The binder covered a surface of the HK97 gp10 family phage protein from Hyphomicrobiales that is built from helices, strands and neighboring loops. Arginines and lysines are scattered across this surface, and a helix near the end of the target chain also presents several nonpolar side chains.

Target sequence: MSHLKALKLTSAVPFRASVDPVQRSREKMIAALSEQKQMAEAKIAGQAFTPTHIVRKKNAEGVRVEVEAPKRVRQGWFIDGNGKVFFAIRYAGKAIEFAKDKNAIEAGELSALPKIIDTLIEAVRAGELDAQLTAAAVERGKMLRRAG

The starting design was a helical minibinder of 66 residues: DFFFFLHFFPLDPEYYYEIIEILERRASSERGRRIIDRYEDKIYQAYDDDDRFAKLLELFRALRRL

This is the structural model for those sequences.
Amino acid sequence: MSHLKALKLTSAVPFRASVDPVQRSREKMIAALSEQKQMAEAKIAGQAFTPTHIVRKKNAEGVRVEVEAPKRVRQGWFIDGNGKVFFAIRYAGKAIEFAKDKNAIEAGELSALPKIIDTLIEAVRAGELDAQLTAAAVERGKMLRRAG
Amino acid sequence: DFFFFLHFFPLDPEYYYEIIEILERRASSERGRRIIDRYEDKIYQAYDDDDRFAKLLELFRALRRL
Repeated sequence: MSHLKALKLTSAVPFRASVDPVQRSREKMIAALSEQKQMAEAKIAGQAFTPTHIVRKKNAEGVRVEVEAPKRVRQGWFIDGNGKVFFAIRYAGKAIEFAKDKNAIEAGELSALPKIIDTLIEAVRAGELDAQLTAAAVERGKMLRRAG
Repeated sequence: DFFFFLHFFPLDPEYYYEIIEILERRASSERGRRIIDRYEDKIYQAYDDDDRFAKLLELFRALRRL
């Protein structure tokens, strides 16, 4: 006696969500640029910039729980000897070259940063930095493989 | 479990499953678990993304010597 014979028996596996490495790198860079914009806006407004992130920390029982903790964000812009403001950003341990041998964008003054950063976010969405982002992320993976 | 840990790192996802497999294998021993736990704490307390990655490299080197 077999009720199973009335069924369409088959071999199948669940669809596994794919990770789009290019889209992931774009999303991480956009998040980093958004943080820089918030930092610049706070600086322009004379306000404190106190970002946080979620981390997993052990409680008194030794169990990791999610908590909100202060986040350090490296300032991307800098000012040269003439007082001129420039913007640069890092990804995966590398200073981003926006074009060959061009690591910075001339902003002139601090107030120009939010618009420049918005333009960069759009450039990232359009894929204009995909090669740079991919190269940096791949190098970090290679460094980990060599270390283990 | 280790997916959350790797979430902090801008890594090529091609390496994620390889890295997770290594971490899970080492976590099966008490000594390996203690090492991973110690470095996870250091990573969450790191000053910036570069420092977090340096701590991750130290972790992998420590696990290799195990």

In each round, one or more substitutions were made in the current lead, the best design so far, and the variant was compared with it. The structures and binding effects described here may be plausible, but all were computed and none was measured.

## Round 1: L11P/Y15Q

L11P, in the binder's first loop, and Y15Q, in helix 2, together left the ranking about the same. L11 had rested against target R140 and L144, whereas proline lay against target P21 and R24. Glutamine kept the tyrosine's contacts with target G141 and R145 and added a hydrogen bond to the backbone of target V138. Binder P10 and Y16 lost interactions, so gains and losses may have balanced. The starting design remained the lead.

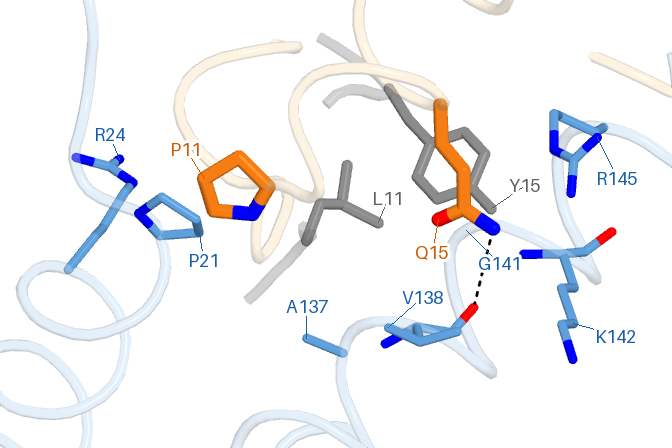
L11P/Y15Q is shown near target P21, R24, V138, G141 and R145, with old side chains in gray, new ones in orange and target residues in blue. Here and below, any dashes link polar atoms that lie close in one sampled model; the description keeps to bonds found in a majority of the models.

## Round 2: D12W/E18W/Y44Q

The combination D12W/E18W/Y44Q ranked far lower and was discarded. In the lead, loop residue D12 touched target V138, E18 in helix 2 formed a salt bridge with target R145, and Y44 in helix 3 lay against target V55 and R56. The variant could not be placed reliably on the target. Trading two carboxylates for bulky rings may suit a basic surface poorly, but the loss of the tyrosine ring could also have contributed.

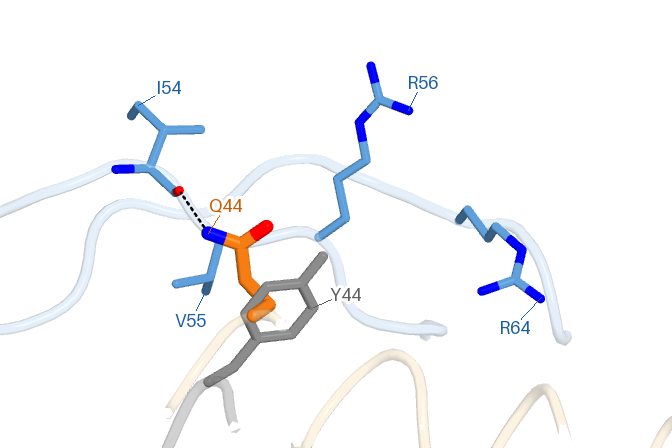
Y44Q is shown with target I54, V55, R56 and R64.

## Round 3: L56F/F60G

Two substitutions in helix 4, L56F/F60G, were computed to be unfavorable. Phenylalanine at position 56 still met target L144, as leucine had. F60, however, had covered target L144, A147 and G148, and glycine only grazed A147. The binder also shifted on the target. Glycine offers no side chain to bury and tends to destabilize helices, which makes it the likelier cause, although it was not tested alone. Neither substitution was kept.

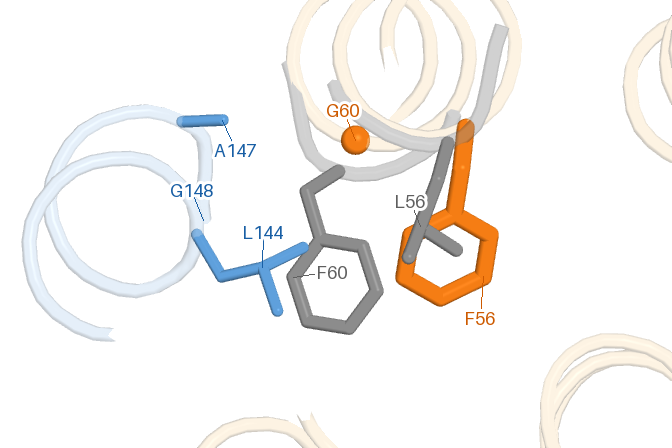
L56F and F60G appear beside target L144, A147 and G148.

## Round 4: F8Q

F8Q, in helix 1, made the design less likely to bind, by the model. The phenylalanine had only brushed target H53, I54 and V55, and glutamine found no lasting partner. Even so, the binder moved: helix 2 gained contacts with the target's strands, while binder F4, H7 and P10 lost interactions. The ring may have helped to hold helix 1 in position, since its slight direct contacts hardly explain the result. F8 was retained.

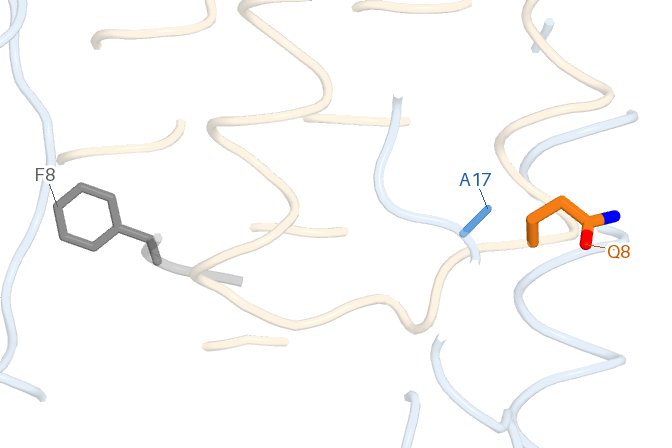
F8Q is shown near target A17, with the old binder laid onto the new pose.

## Round 5: D41N/F60Y

With D41N in helix 3 and F60Y in helix 4, the design ranked worse. D41 had formed a salt bridge with target R64, whereas the neutral asparagine made no stable contact. Tyrosine at position 60 still reached target L144 and A147 but no longer G148, and the binder settled differently. The missing charge pair is a reasonable explanation, though a hydroxyl beside a nonpolar patch could also carry a cost. The lead was unchanged.

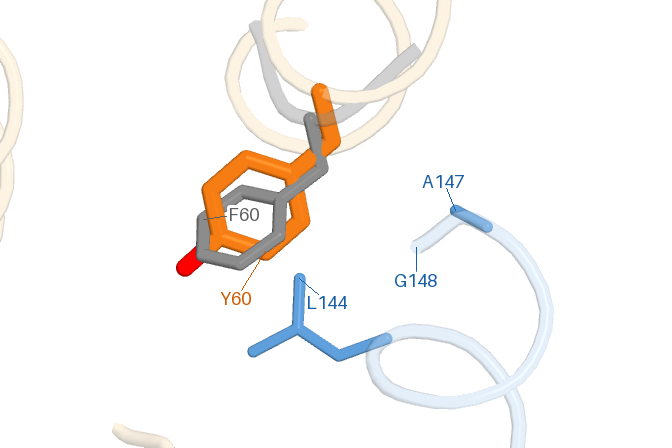
F60Y is drawn with target L144, A147 and G148.

## Round 6: Y15L/I19V/E40D

Y15L/I19V in helix 2, joined by E40D in helix 3, was computed to be roughly neutral. Leucine took over the tyrosine's contacts with target G141 and R145, valine skimmed target L144 as isoleucine had, and aspartate preserved the salt bridge with target R64. Binder P10 and L11 lost some packing, but each new side chain did much the same job as the old, which probably explains the tie. The variant was not adopted.

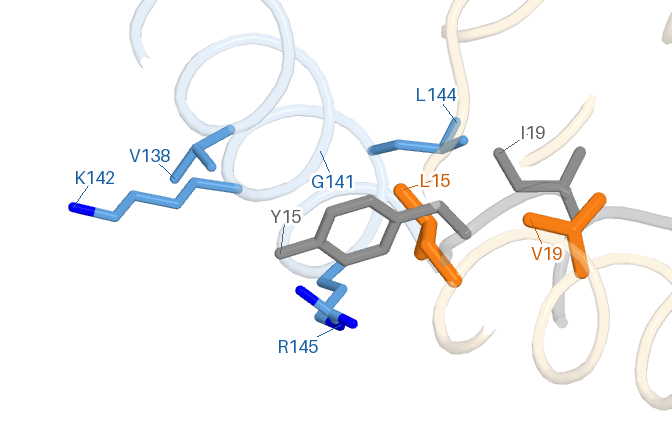
Y15L and I19V are shown with target G141, L144 and R145.

## Round 7: D50N

The single substitution D50N, early in helix 4, was expected to hurt binding severely. D50 had formed salt bridges with target R74, R90 and R140, and the variant had no dependable placement on the target. Asparagine is nearly the same size and shape as aspartate but carries no charge. The comparison therefore suggests that this arginine cluster needed a negative partner. D50 stayed in the lead.

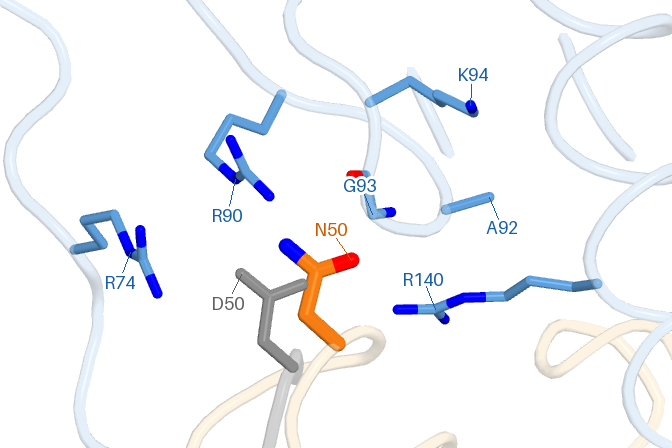
D50N is shown among target R74, R90 and R140, with the variant laid onto the earlier design's pose.

## Round 8: Y17R

Y17R, in helix 2, ranked higher, and the variant became the current lead. The tyrosine had leaned on target R16, whereas arginine made no persistent contact with the target. Binder Y16 also lost its hydrogen bond to target R24. These contacts do not explain the gain. Arginine generally suits an exposed helical position, so the benefit may have arisen within the binder itself.

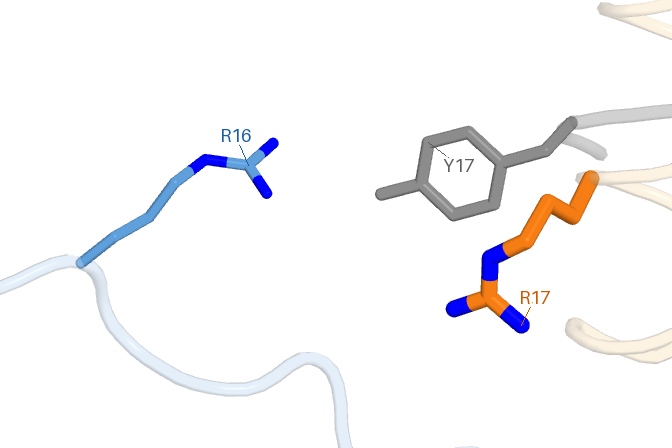
Y17R appears next to target R16.

## Round 9: F8Q/P10V/D51E

F8Q/P10V/D51E ranked far worse than the new lead and was dropped. Glutamine gave up the light contacts of F8 with target K28 and H53 to V55. In the first loop, P10 had sat against target Y91 and A92, which valine scarcely reached. In helix 4, glutamate formed a salt bridge with target R72 that D51 had not made, and the binder as a whole shifted. F8Q had already been unfavorable alone, but the share of each substitution here could not be separated.

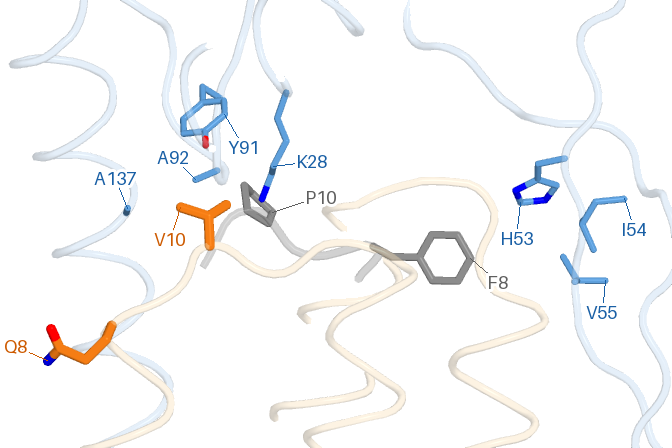
P10V and F8Q are shown with target K28, H53, I54, V55, Y91 and A92.

## Round 10: L11I/P13K/Y16E

L11I in the first loop, with P13K/Y16E in helix 2, was computed to be favorable, and all three were carried forward. Isoleucine kept the contact with target L144, lysine touched target P21 more lightly than proline had, and glutamate lost the tyrosine's marginal contact with target R24.

Larger changes occurred nearby. Binder H7 moved its backbone hydrogen bond from target K28 to R24, binder F8 gained one to target K28, and binder P10 left target Y91 and A92 for P21. The substitutions may together have reseated this segment against the target's helix, but none can be credited individually.

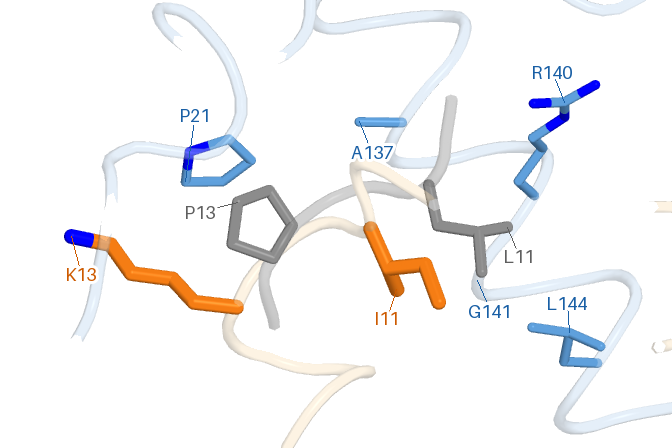
L11I and P13K are drawn near target P21, R140 and L144.

## Round 11: A54S

A54S, in helix 4, made no appreciable difference to the ranking. Neither alanine nor serine engaged the target consistently, so the added hydroxyl presumably had little to alter at the interface. The lead kept A54.

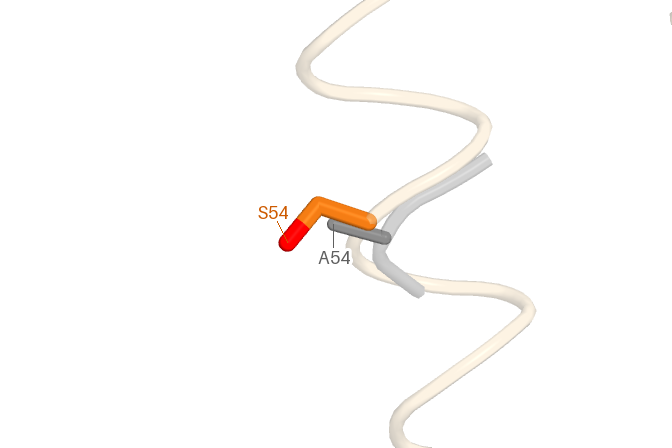
A54S is shown with no target residue close enough to be drawn.

## Round 12: F8Q/E16D/D37Q

By the model, F8Q/E16D/D37Q was much less likely to bind. Position 8 kept its backbone hydrogen bond to target K28, and neither acid at position 16 had a regular partner. In helix 3, D37Q removed a salt bridge with target R64. Binder P10 also came away from target P21, R24 and K28. Both the lost charge pair and a disturbance of the loop following position 8 could have contributed, and the variant was set aside.

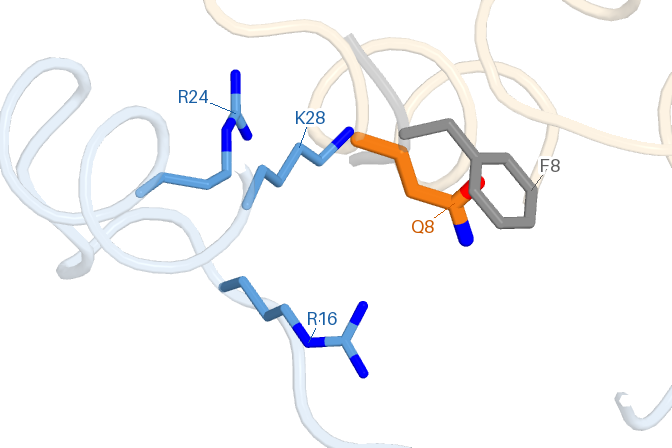
F8Q is shown with target R16, R24 and K28.

## Round 13: E18S/E40L/L56M

E18S/E40L/L56M, spread over helices 2, 3 and 4, was computed to be strongly unfavorable. E18 had paired with target R145, whereas serine lay loosely near target V13, P14 and F15 in a shifted complex. E40 had no firm contact in this lead, and leucine only grazed target R64. Methionine lost the contact of L56 with target L144. Removing a salt bridge and a nonpolar contact from the same target helix may have let the binder slide. The lead stood.

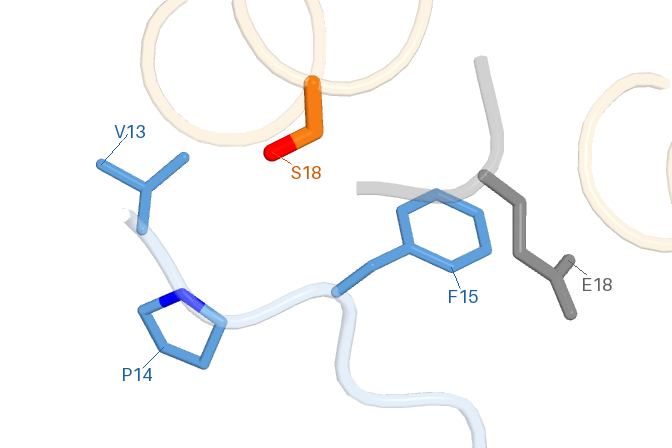
E18S is shown near target V13, P14 and F15, with the old binder laid onto the new pose.

## Round 14: P10A/E16F/R61Q

The variant P10A/E16F/R61Q ranked far lower and was not kept. P10 had nestled against target P21, R24, S25 and K28, but the binder moved and alanine merely brushed target L144. The backbone hydrogen bonds of binder H7 and F8 were lost too. Position 16 remained without a stable partner, and position 61, in helix 4, stayed at the fringe of target A147. The contacts pointed to the loss of proline, without isolating it.

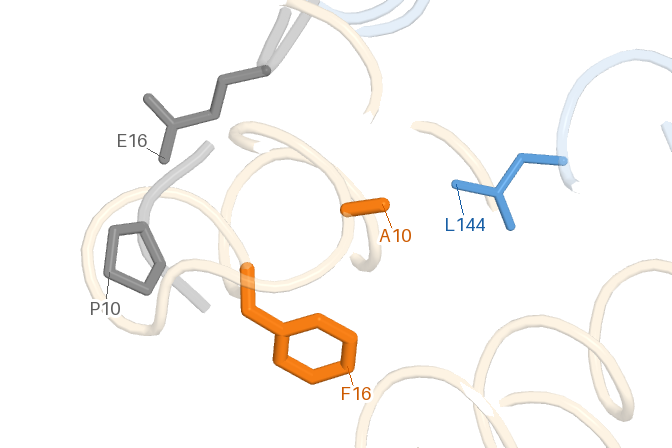
P10A and E16F are shown with target L144, with the old binder laid onto the new pose.

## Round 15: P10V

On its own, P10V was expected to hurt binding greatly. In place of the proline's close fit against target P21, R24, S25 and K28, valine made only a glancing contact with R24. Binder D12 also lost a backbone-to-backbone hydrogen bond with target A137. Valine is nonpolar and similar in size, so proline probably contributed through its ring shape and its restraint of the loop, a reading consistent with rounds 9 and 14. P10 was retained.

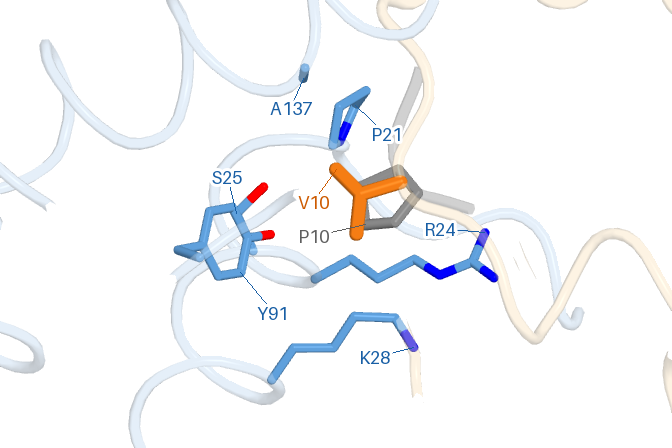
P10V is drawn with target P21, R24, S25, K28 and A137.

## Round 16: H7N/Y47K

H7N in helix 1 and Y47K in the loop before helix 4 together ranked better, and both entered the lead. Asparagine kept the backbone hydrogen bond to target R24. Y47 had lain against target R72, whereas K47 formed a backbone-to-backbone hydrogen bond with it. Binder D37 gained a backbone hydrogen bond to target R64, while binder I11 lost its contact with target L144 and binder Y44 its backbone pairing with target R56. The gain may reflect a better backbone fit, since lysine has no charge attraction to arginine.

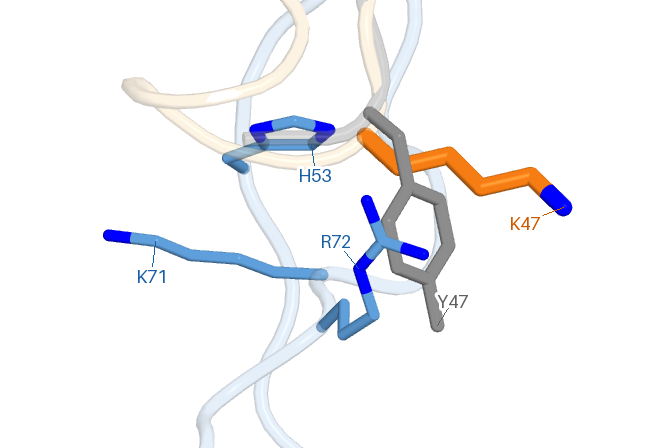
Y47K is shown beside target H53, K71 and R72.

## The resulting design

The best design overall came from round 16: DFFFFLNFFPIDKEYEREIIEILERRASSERGRRIIDRYEDKIYQAKDDDDRFAKLLELFRALRRL

It carried H7N/L11I/P13K/Y16E/Y17R/Y47K and ranked far higher than the starting design, and its interface was predicted with confidence.

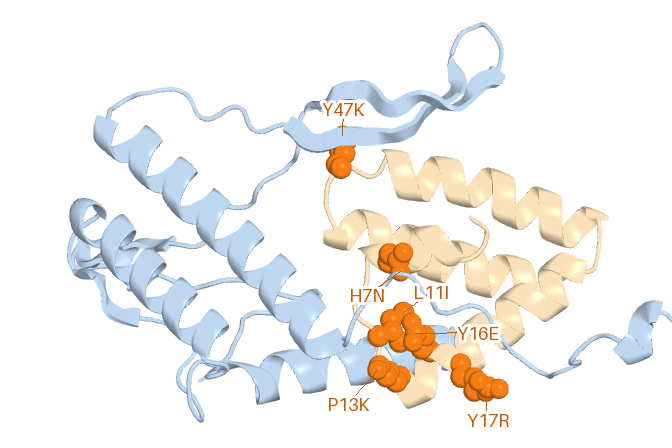
The whole final complex is shown with the target in pale blue, the binder in pale orange and the side chains that differ from the start as orange spheres.

## What the target wants from a binder

The predictions favored acidic side chains facing the target's basic residues. The clearest case was binder D50, which in the final complex paired with target R90 and hydrogen-bonded to the backbone of target G93. Binder E18 paired with target R145, and binder D37 and D41 with target R64. Variants lacking any of those three acids ranked lower, though always with other substitutions present. Binder E16, D48 and D49 added salt bridges to target R16, R72 and K28, respectively.

The predictions also favored proline at binder position 10, fitted against target P21, R24, S25 and K28, and phenylalanine over glutamine at position 8. Around target M143, L144 and A147, the favored design presented large nonpolar side chains from helix 4: F53, L56, L57 and F60. Support for L56 and F60 came from combined substitutions, as it did for binder Y44 against target R56, whereas F53 and L57 were never varied.

Binder positions 7, 11, 13, 15, 16, 17 and 47 had room for change, and some accepted lysine or arginine despite the basic surface. By the model, the changes to avoid were neutralizing D50, replacing P10 and putting glutamine at position 8, followed, with less certainty, by removing the acids facing target R64 and R145 or thinning the nonpolar cover over target L144.